# Side-chain changes in a nanobody against a bacterial monooxygenase

The target is a bacterial antibiotic biosynthesis monooxygenase.

Target sequence: MHTAFIRIKVRTDSAESVAAAMRALVAPTLAEQGCHVYSFYRDLDDPSLFLCFEQWASRADLDTHGSTAHVQAFLRAFGPVIERWESNHATTLTNEYDSCNEP

Starting nanobody, numbered sequentially along the chain: DVQLVESGGGLVQAGGSLRLSCAASGFTYRDLFWYWGRQAPGKGREWVSDISSEDGSTYYASSVKGRFTISRDNAKNTLYLQMNNLKPEDTALYYCVKFGYSEYNDLVIVWGQGTQVTVSS

Structure prediction before any mutation:
Amino acid sequence: MHTAFIRIKVRTDSAESVAAAMRALVAPTLAEQGCHVYSFYRDLDDPSLFLCFEQWASRADLDTHGSTAHVQAFLRAFGPVIERWESNHATTLTNEYDSCNEP
Amino acid sequence: DVQLVESGGGLVQAGGSLRLSCAASGFTYRDLFWYWGRQAPGKGREWVSDISSEDGSTYYASSVKGRFTISRDNAKNTLYLQMNNLKPEDTALYYCVKFGYSEYNDLVIVWGQGTQVTVSS
Repeated sequence: MHTAFIRIKVRTDSAESVAAAMRALVAPTLAEQGCHVYSFYRDLDDPSLFLCFEQWASRADLDTHGSTAHVQAFLRAFGPVIERWESNHATTLTNEYDSCNEP
Repeated sequence: DVQLVESGGGLVQAGGSLRLSCAASGFTYRDLFWYWGRQAPGKGREWVSDISSEDGSTYYASSVKGRFTISRDNAKNTLYLQMNNLKPEDTALYYCVKFGYSEYNDLVIVWGQGTQVTVSS
């Protein structure tokens, strides 16, 4: 399981267009191979700051997602207005409880 | 790592032509597309045209379609913008941008410094 947290700050005059485009990314992304979680959030204090939470079955599935037509269309349309893109990649903080329980 | 250097800007009269070049040194781990943007004095950045690294598809802003042609030479790792029938409103700093992913699948956006195009009336 590969987890990603993304923070995307955009030019303020483009925030509503970006929000609409981000909502439109959700359905096609959830239909991709290996997508378990894909959701966007808007910061409560800065309406031009967006957050994304993603979980993928594998790193390869995440890599494929980044090259899809719907992601490329988004970047083509809104790449010029992205002021900051920060990402963190993580694994779930869980222990090997299942391996400890196996005989 | 990618560095982008633009050239070919200058002063030209309306109706004239210029060809811009963007030479890339280095690479992103996985390239997506190259693009030309521009910024007129006192204005925000504007997307002009891009070309996909995967299939070579080209796209243009409506304000330049039919007048500008984007192309690339993979052997020279260079992106081009042929600008014909230039108008005073095309006056701007033109910059190239390369979109790709790092080996950790982080979005990498690399910006050139830009080359000035000035179109006199």

All structures and effects on binding described here are computed predictions, not measurements.

Step 1. The mutation D50Q, in CDR2, lowers predicted affinity. Asp50 forms a salt bridge with Arg76 on a target helix, whereas the glutamine variant cannot be placed reliably. A neutral amide is probably a poor substitute for that charge pairing. The starting design remains the baseline.

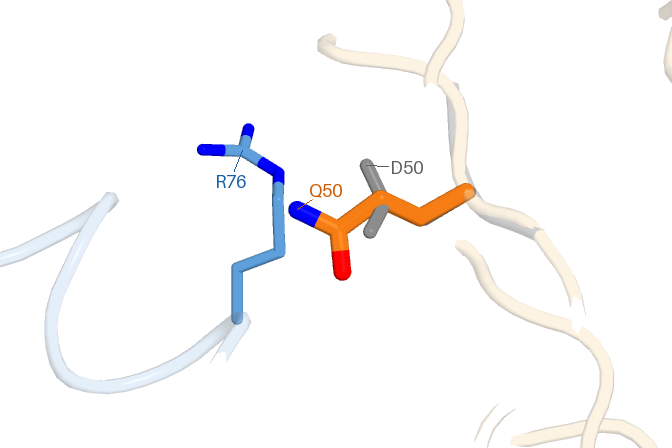
D50Q laid onto the earlier pose near Arg76, with the old side chain gray, the new one orange and the target blue. Here and below, any dashes link polar atoms that lie close in one sampled model; the text goes by what most predictions agree on, which may be fewer bonds.

Step 2. Combining D50A with L107D in CDR3 brings a large predicted loss. Alanine cannot form the salt bridge, and aspartate puts a charge where Leu107 lay against the target's hydrophobic Leu75 and Trp85. Either could be costly, but the resulting pose is uncertain and their effects cannot be separated.

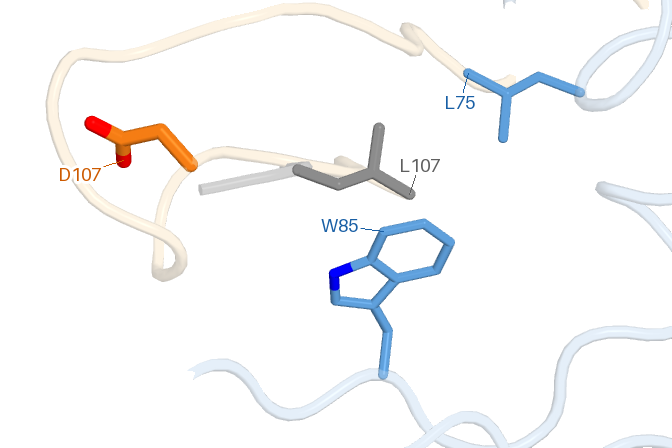
L107D laid onto the earlier pose, beside target Leu75 and Trp85.

Step 3. With Y101L in CDR3, predicted binding is much weaker. Tyr101 rests on target Gly66 and hydrogen-bonds to its backbone. Leucine has neither the flat ring nor the hydroxyl, and without a dependable model of the variant it is unclear which is missed more.

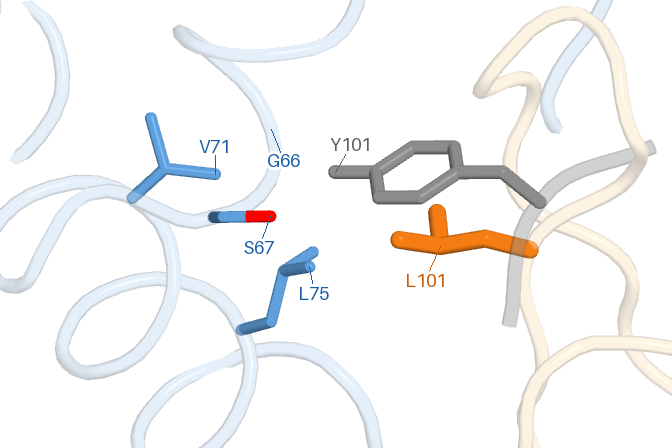
Y101L with target Gly66, Ser67, Val71 and Leu75.

Step 4. N105Y, also in CDR3, greatly improves the modelled interface. Asn105 touched target Leu62, while the tyrosine lies against His2 and His89 on the target's strands, where a broad ring plausibly suits the two imidazoles. The nanobody also shifts: its Leu32 gains a backbone hydrogen bond to target Gln72, and its Arg30 loses one to the backbone of target Asp63. This variant becomes the baseline.

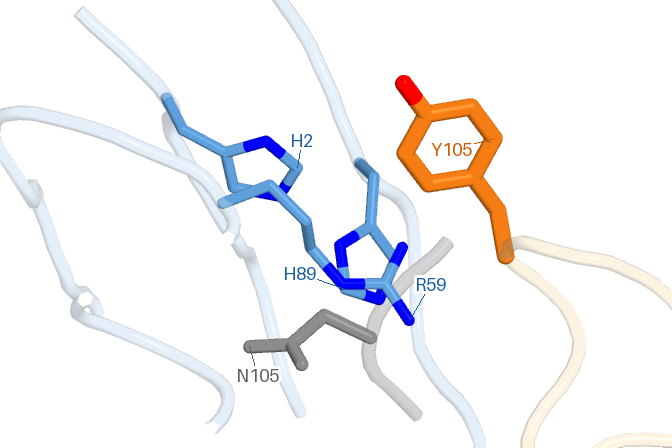
N105Y near target His2, Arg59 and His89, with the old binder laid onto the new pose.

Step 5. D50E is expected to reduce affinity. Glutamate keeps the salt bridge to target Arg76, but the nanobody moves and its Leu32 loses the hydrogen bond to target Gln72. Charge alone is apparently insufficient, and the shorter aspartate may set a better spacing.

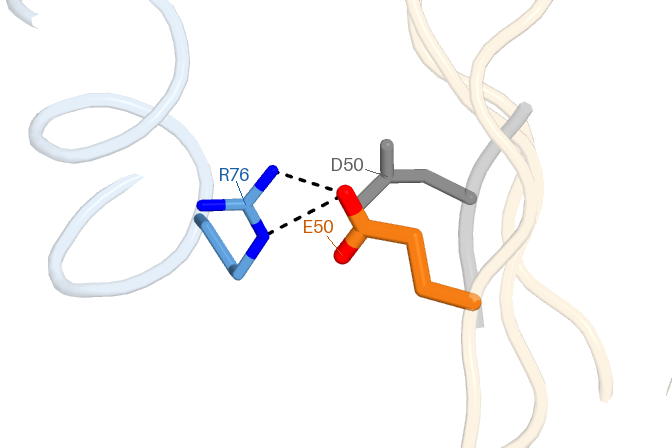
D50E beside target Arg76.

Step 6. On introducing Y105L, the modelled interface deteriorates sharply. Leucine contacts target Arg59 in place of His2 and His89. This suggests that hydrophobicity is not enough here, and that the histidine pair calls for tyrosine's reach and shape.

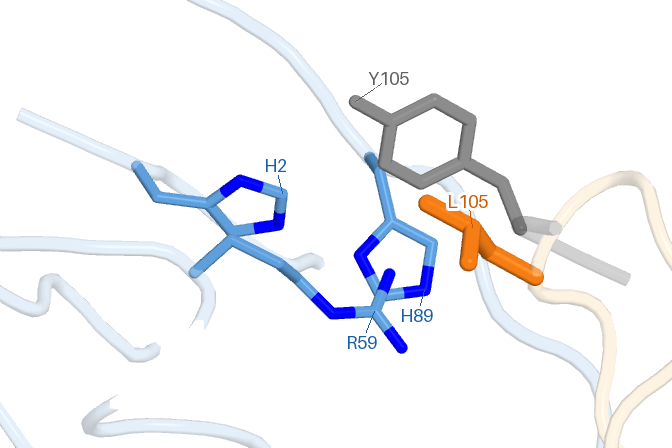
Y105L with target His2, Arg59 and His89.

Step 7. The CDR3 pair L107Y and I109Y gives weaker predicted binding. Both original residues touch target Trp85. Tyr107 instead reaches target Leu62, Ser87 and His89, while Tyr109 keeps Trp85 and adds Leu75 and Ile82. The nanobody's Leu32 and Phe99 lose their respective contacts with those last two residues, so the new rings may be competing with existing packing.

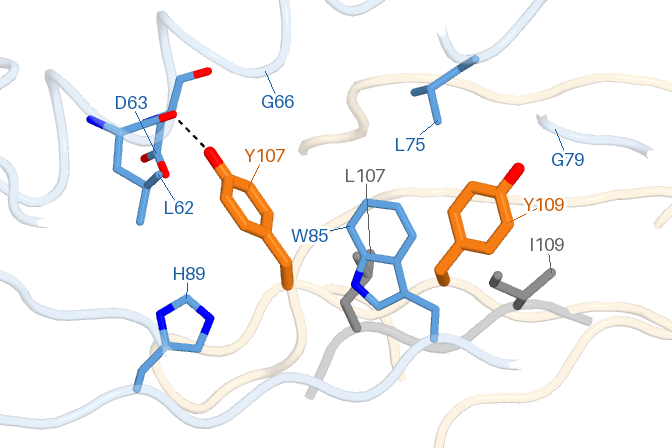
L107Y and I109Y among target residues including Leu62, Leu75, Trp85 and His89.

Step 8. Y104R, in CDR3, leaves predicted affinity essentially unchanged. Packing against target Arg59 disappears, but the hydrogen bond to it from the nanobody's backbone survives. The main chain seems to matter more than the side chain here, and the baseline keeps Tyr104.

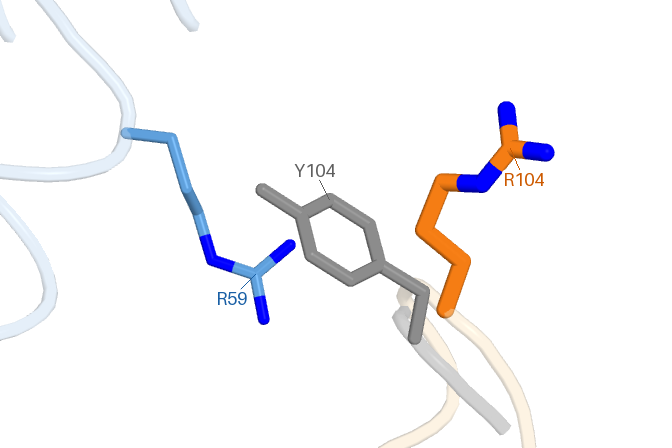
Y104R beside target Arg59.

Step 9. L107A yields a predicted gain. Alanine still touches target Trp85, as leucine did, and adds contact with Glu86 and a backbone hydrogen bond to Ser87. A small side chain probably lets CDR3 settle closer to this target strand. Ala107 joins Tyr105 in the baseline.

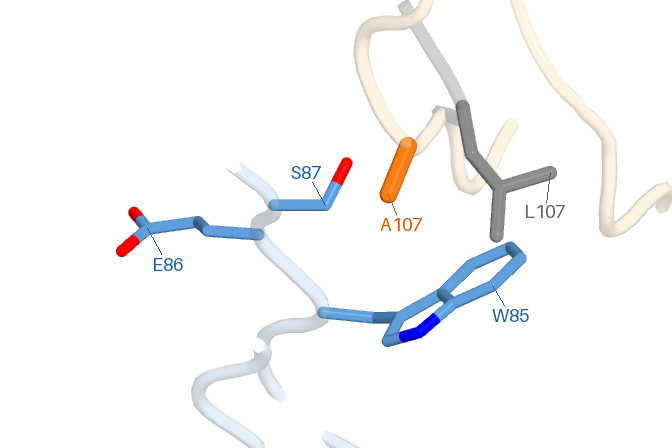
L107A with target Trp85, Glu86 and Ser87.

Step 10. Predicted affinity is lower with F99L in CDR3. Phe99 spans target Leu75, Gly79, Ile82 and Trp85, a nonpolar patch between helix and strand. Leucine reaches only Trp85, and the nanobody's Ile109 loses its own contact with that residue. Poorer coverage of the patch is the likely cause.

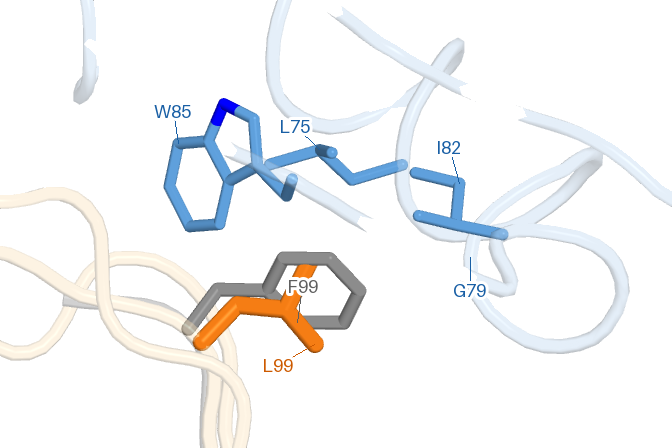
F99L with target Leu75, Gly79, Ile82 and Trp85.

Step 11. Y101F makes no appreciable difference to predicted binding. In the current baseline Tyr101 lies against target Trp85, and phenylalanine does the same. Taken with step 3, this suggests that the ring matters more than the hydroxyl, although that step began from a different pose. Tyr101 stays.

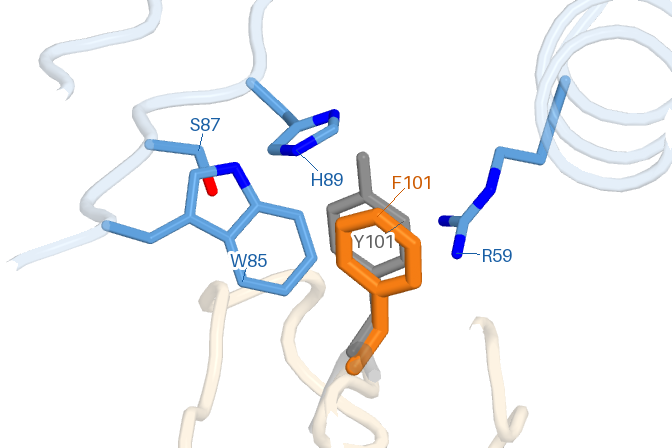
Y101F with target Arg59, Trp85, Ser87 and His89.

Step 12. Together, F33W in CDR1 and F99V are expected to reduce affinity greatly. Trp33 preserves the contacts of Phe33 with target Leu75 and Arg76 and adds Gly79, but Val99 retains only Trp85. The hydrogen bond from the nanobody's Leu32 to target Gln72 also goes. Extra bulk at 33, reduced bulk at 99, or both could be responsible.

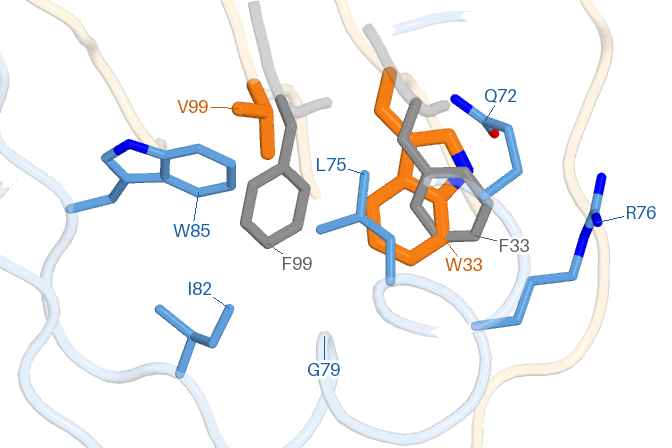
F33W and F99V among target Gln72, Leu75, Arg76, Gly79, Ile82 and Trp85.

Step 13. Y59D, in CDR2, produces a large predicted loss. Tyr59 lies against target Arg76, whereas the aspartate variant has no well-defined binding position. An acid might seem a natural partner for arginine, but the nanobody's Asp50 already fills that role, and the ring probably supplies a flat supporting surface.

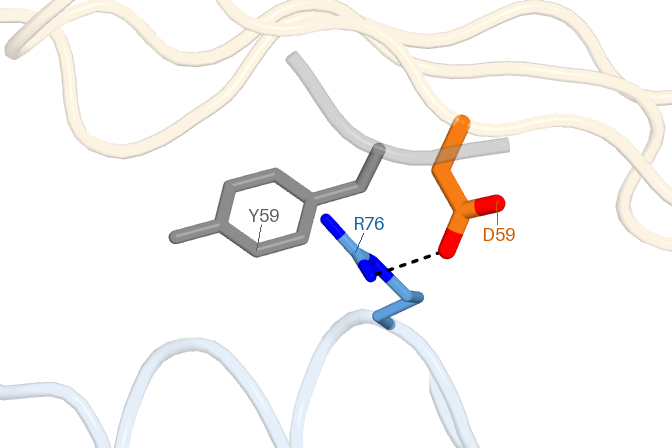
Y59D laid onto the earlier pose, beside target Arg76.

Step 14. With Y59Q, predicted affinity is much lower. Glutamine still touches target Arg76, yet the nanobody shifts, separating its Arg30 from target Asp63 and its Leu32 from target Gly66. Neither a charged nor a neutral polar replacement serves, which supports a role for the ring in holding the pose.

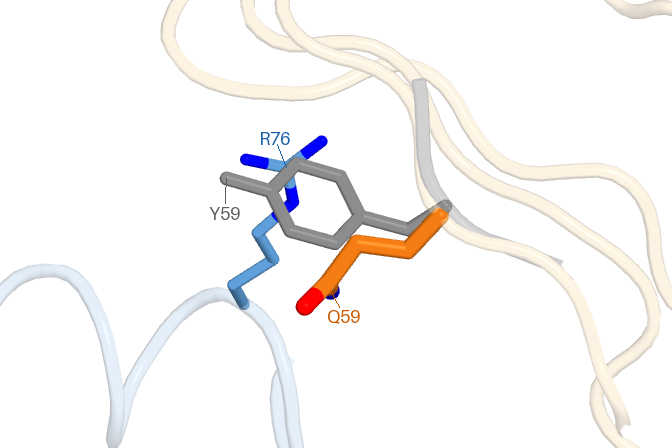
Y59Q near target Arg76, with the old binder laid onto the new pose.

Step 15. After L32K in CDR1, predicted binding is about as strong as before. Lysine gives up leucine's contacts with target Leu75 and Trp85 for a salt bridge to Asp63 and a hydrogen bond to Ser67, while keeping the backbone bond to Gln72. Polar gains appear to offset nonpolar losses, and the baseline is unchanged.

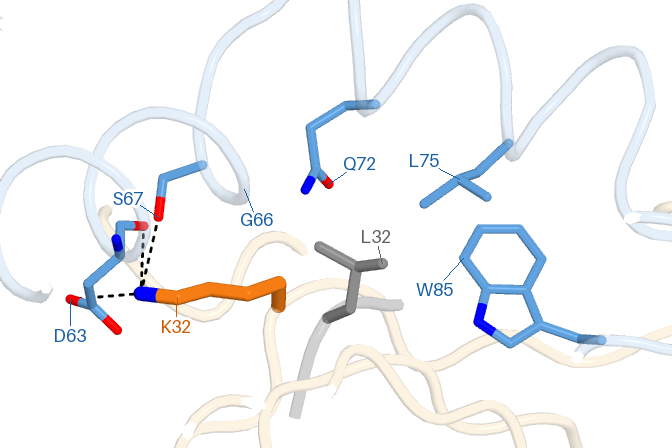
L32K with target Asp63, Gly66, Ser67, Gln72, Leu75 and Trp85.

Step 16. Pairing L32I with F99L makes predicted binding much stronger. Ile32 keeps the backbone bond to target Gln72 but leaves Gly66, Leu75 and Trp85, while Leu99 covers only Leu75 and Trp85 of the patch that Phe99 spanned. These local contacts do not explain the gain. It may come from new hydrogen bonds linking the nanobody's Tyr29 to target Asp63 and its Tyr35 to the backbone of target Gly79. Since F99L alone is a predicted loss in step 10, Ile32 makes the difference when Leu99 is present, but L32I alone is untested. Both mutations are kept.

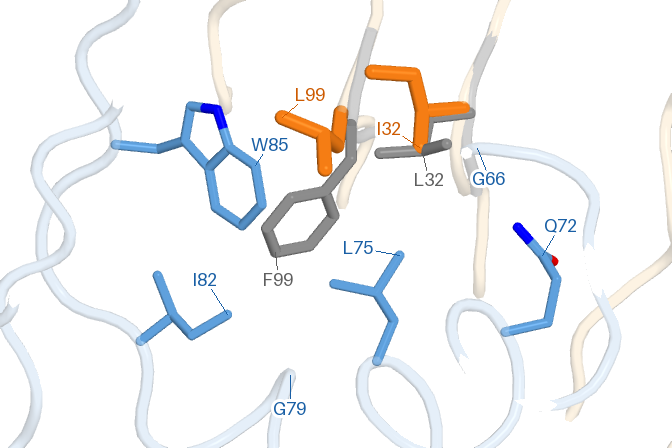
L32I and F99L among target Gly66, Gln72, Leu75, Gly79, Ile82 and Trp85.

The highest-ranked design carries L32I, F99L, N105Y and L107A, and its predicted affinity is much higher than that of the starting nanobody.

Final sequence: DVQLVESGGGLVQAGGSLRLSCAASGFTYRDIFWYWGRQAPGKGREWVSDISSEDGSTYYASSVKGRFTISRDNAKNTLYLQMNNLKPEDTALYYCVKLGYSEYYDAVIVWGQGTQVTVSS

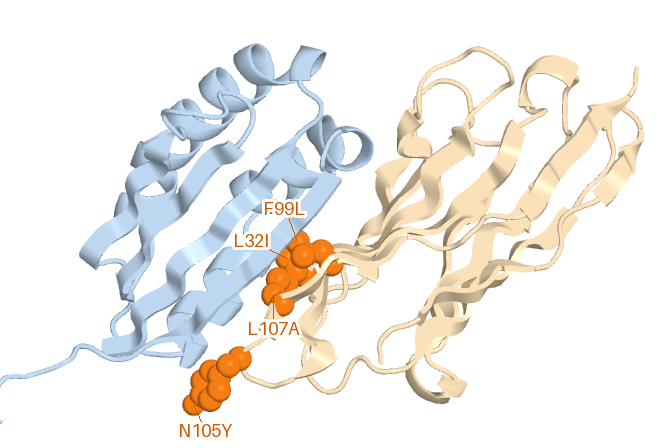
The final complex, with the target pale blue, the nanobody pale orange and the side chains that differ from the start as orange spheres.

Against this target, the predictions favor a binder that engages both helices and strands. Target Arg76 is best met by a short acid at nanobody position 50 and a tyrosine at 59, with the nanobody's Phe33 and Trp47 alongside. Along the strands, they favor tyrosine at 105 against target His2 and His89, an aromatic ring at 101, and a small residue at 107 whose backbone can reach target Ser87.

The target's nonpolar Leu75, Ile82 and Trp85 are covered by hydrophobic residues at nanobody positions 99 and 109. Phenylalanine is preferred at 99 when 32 is leucine, but Ile32 with Leu99 ranks highest, so these positions are best chosen together. Positions 32 and 104 hydrogen-bond through their backbones, and each tolerates a basic side chain. The predictions argue against neutralizing or lengthening the acid at 50, removing the rings at 59, 101 or 105, enlarging 107 and 109 together, or combining tryptophan at 33 with valine at 99.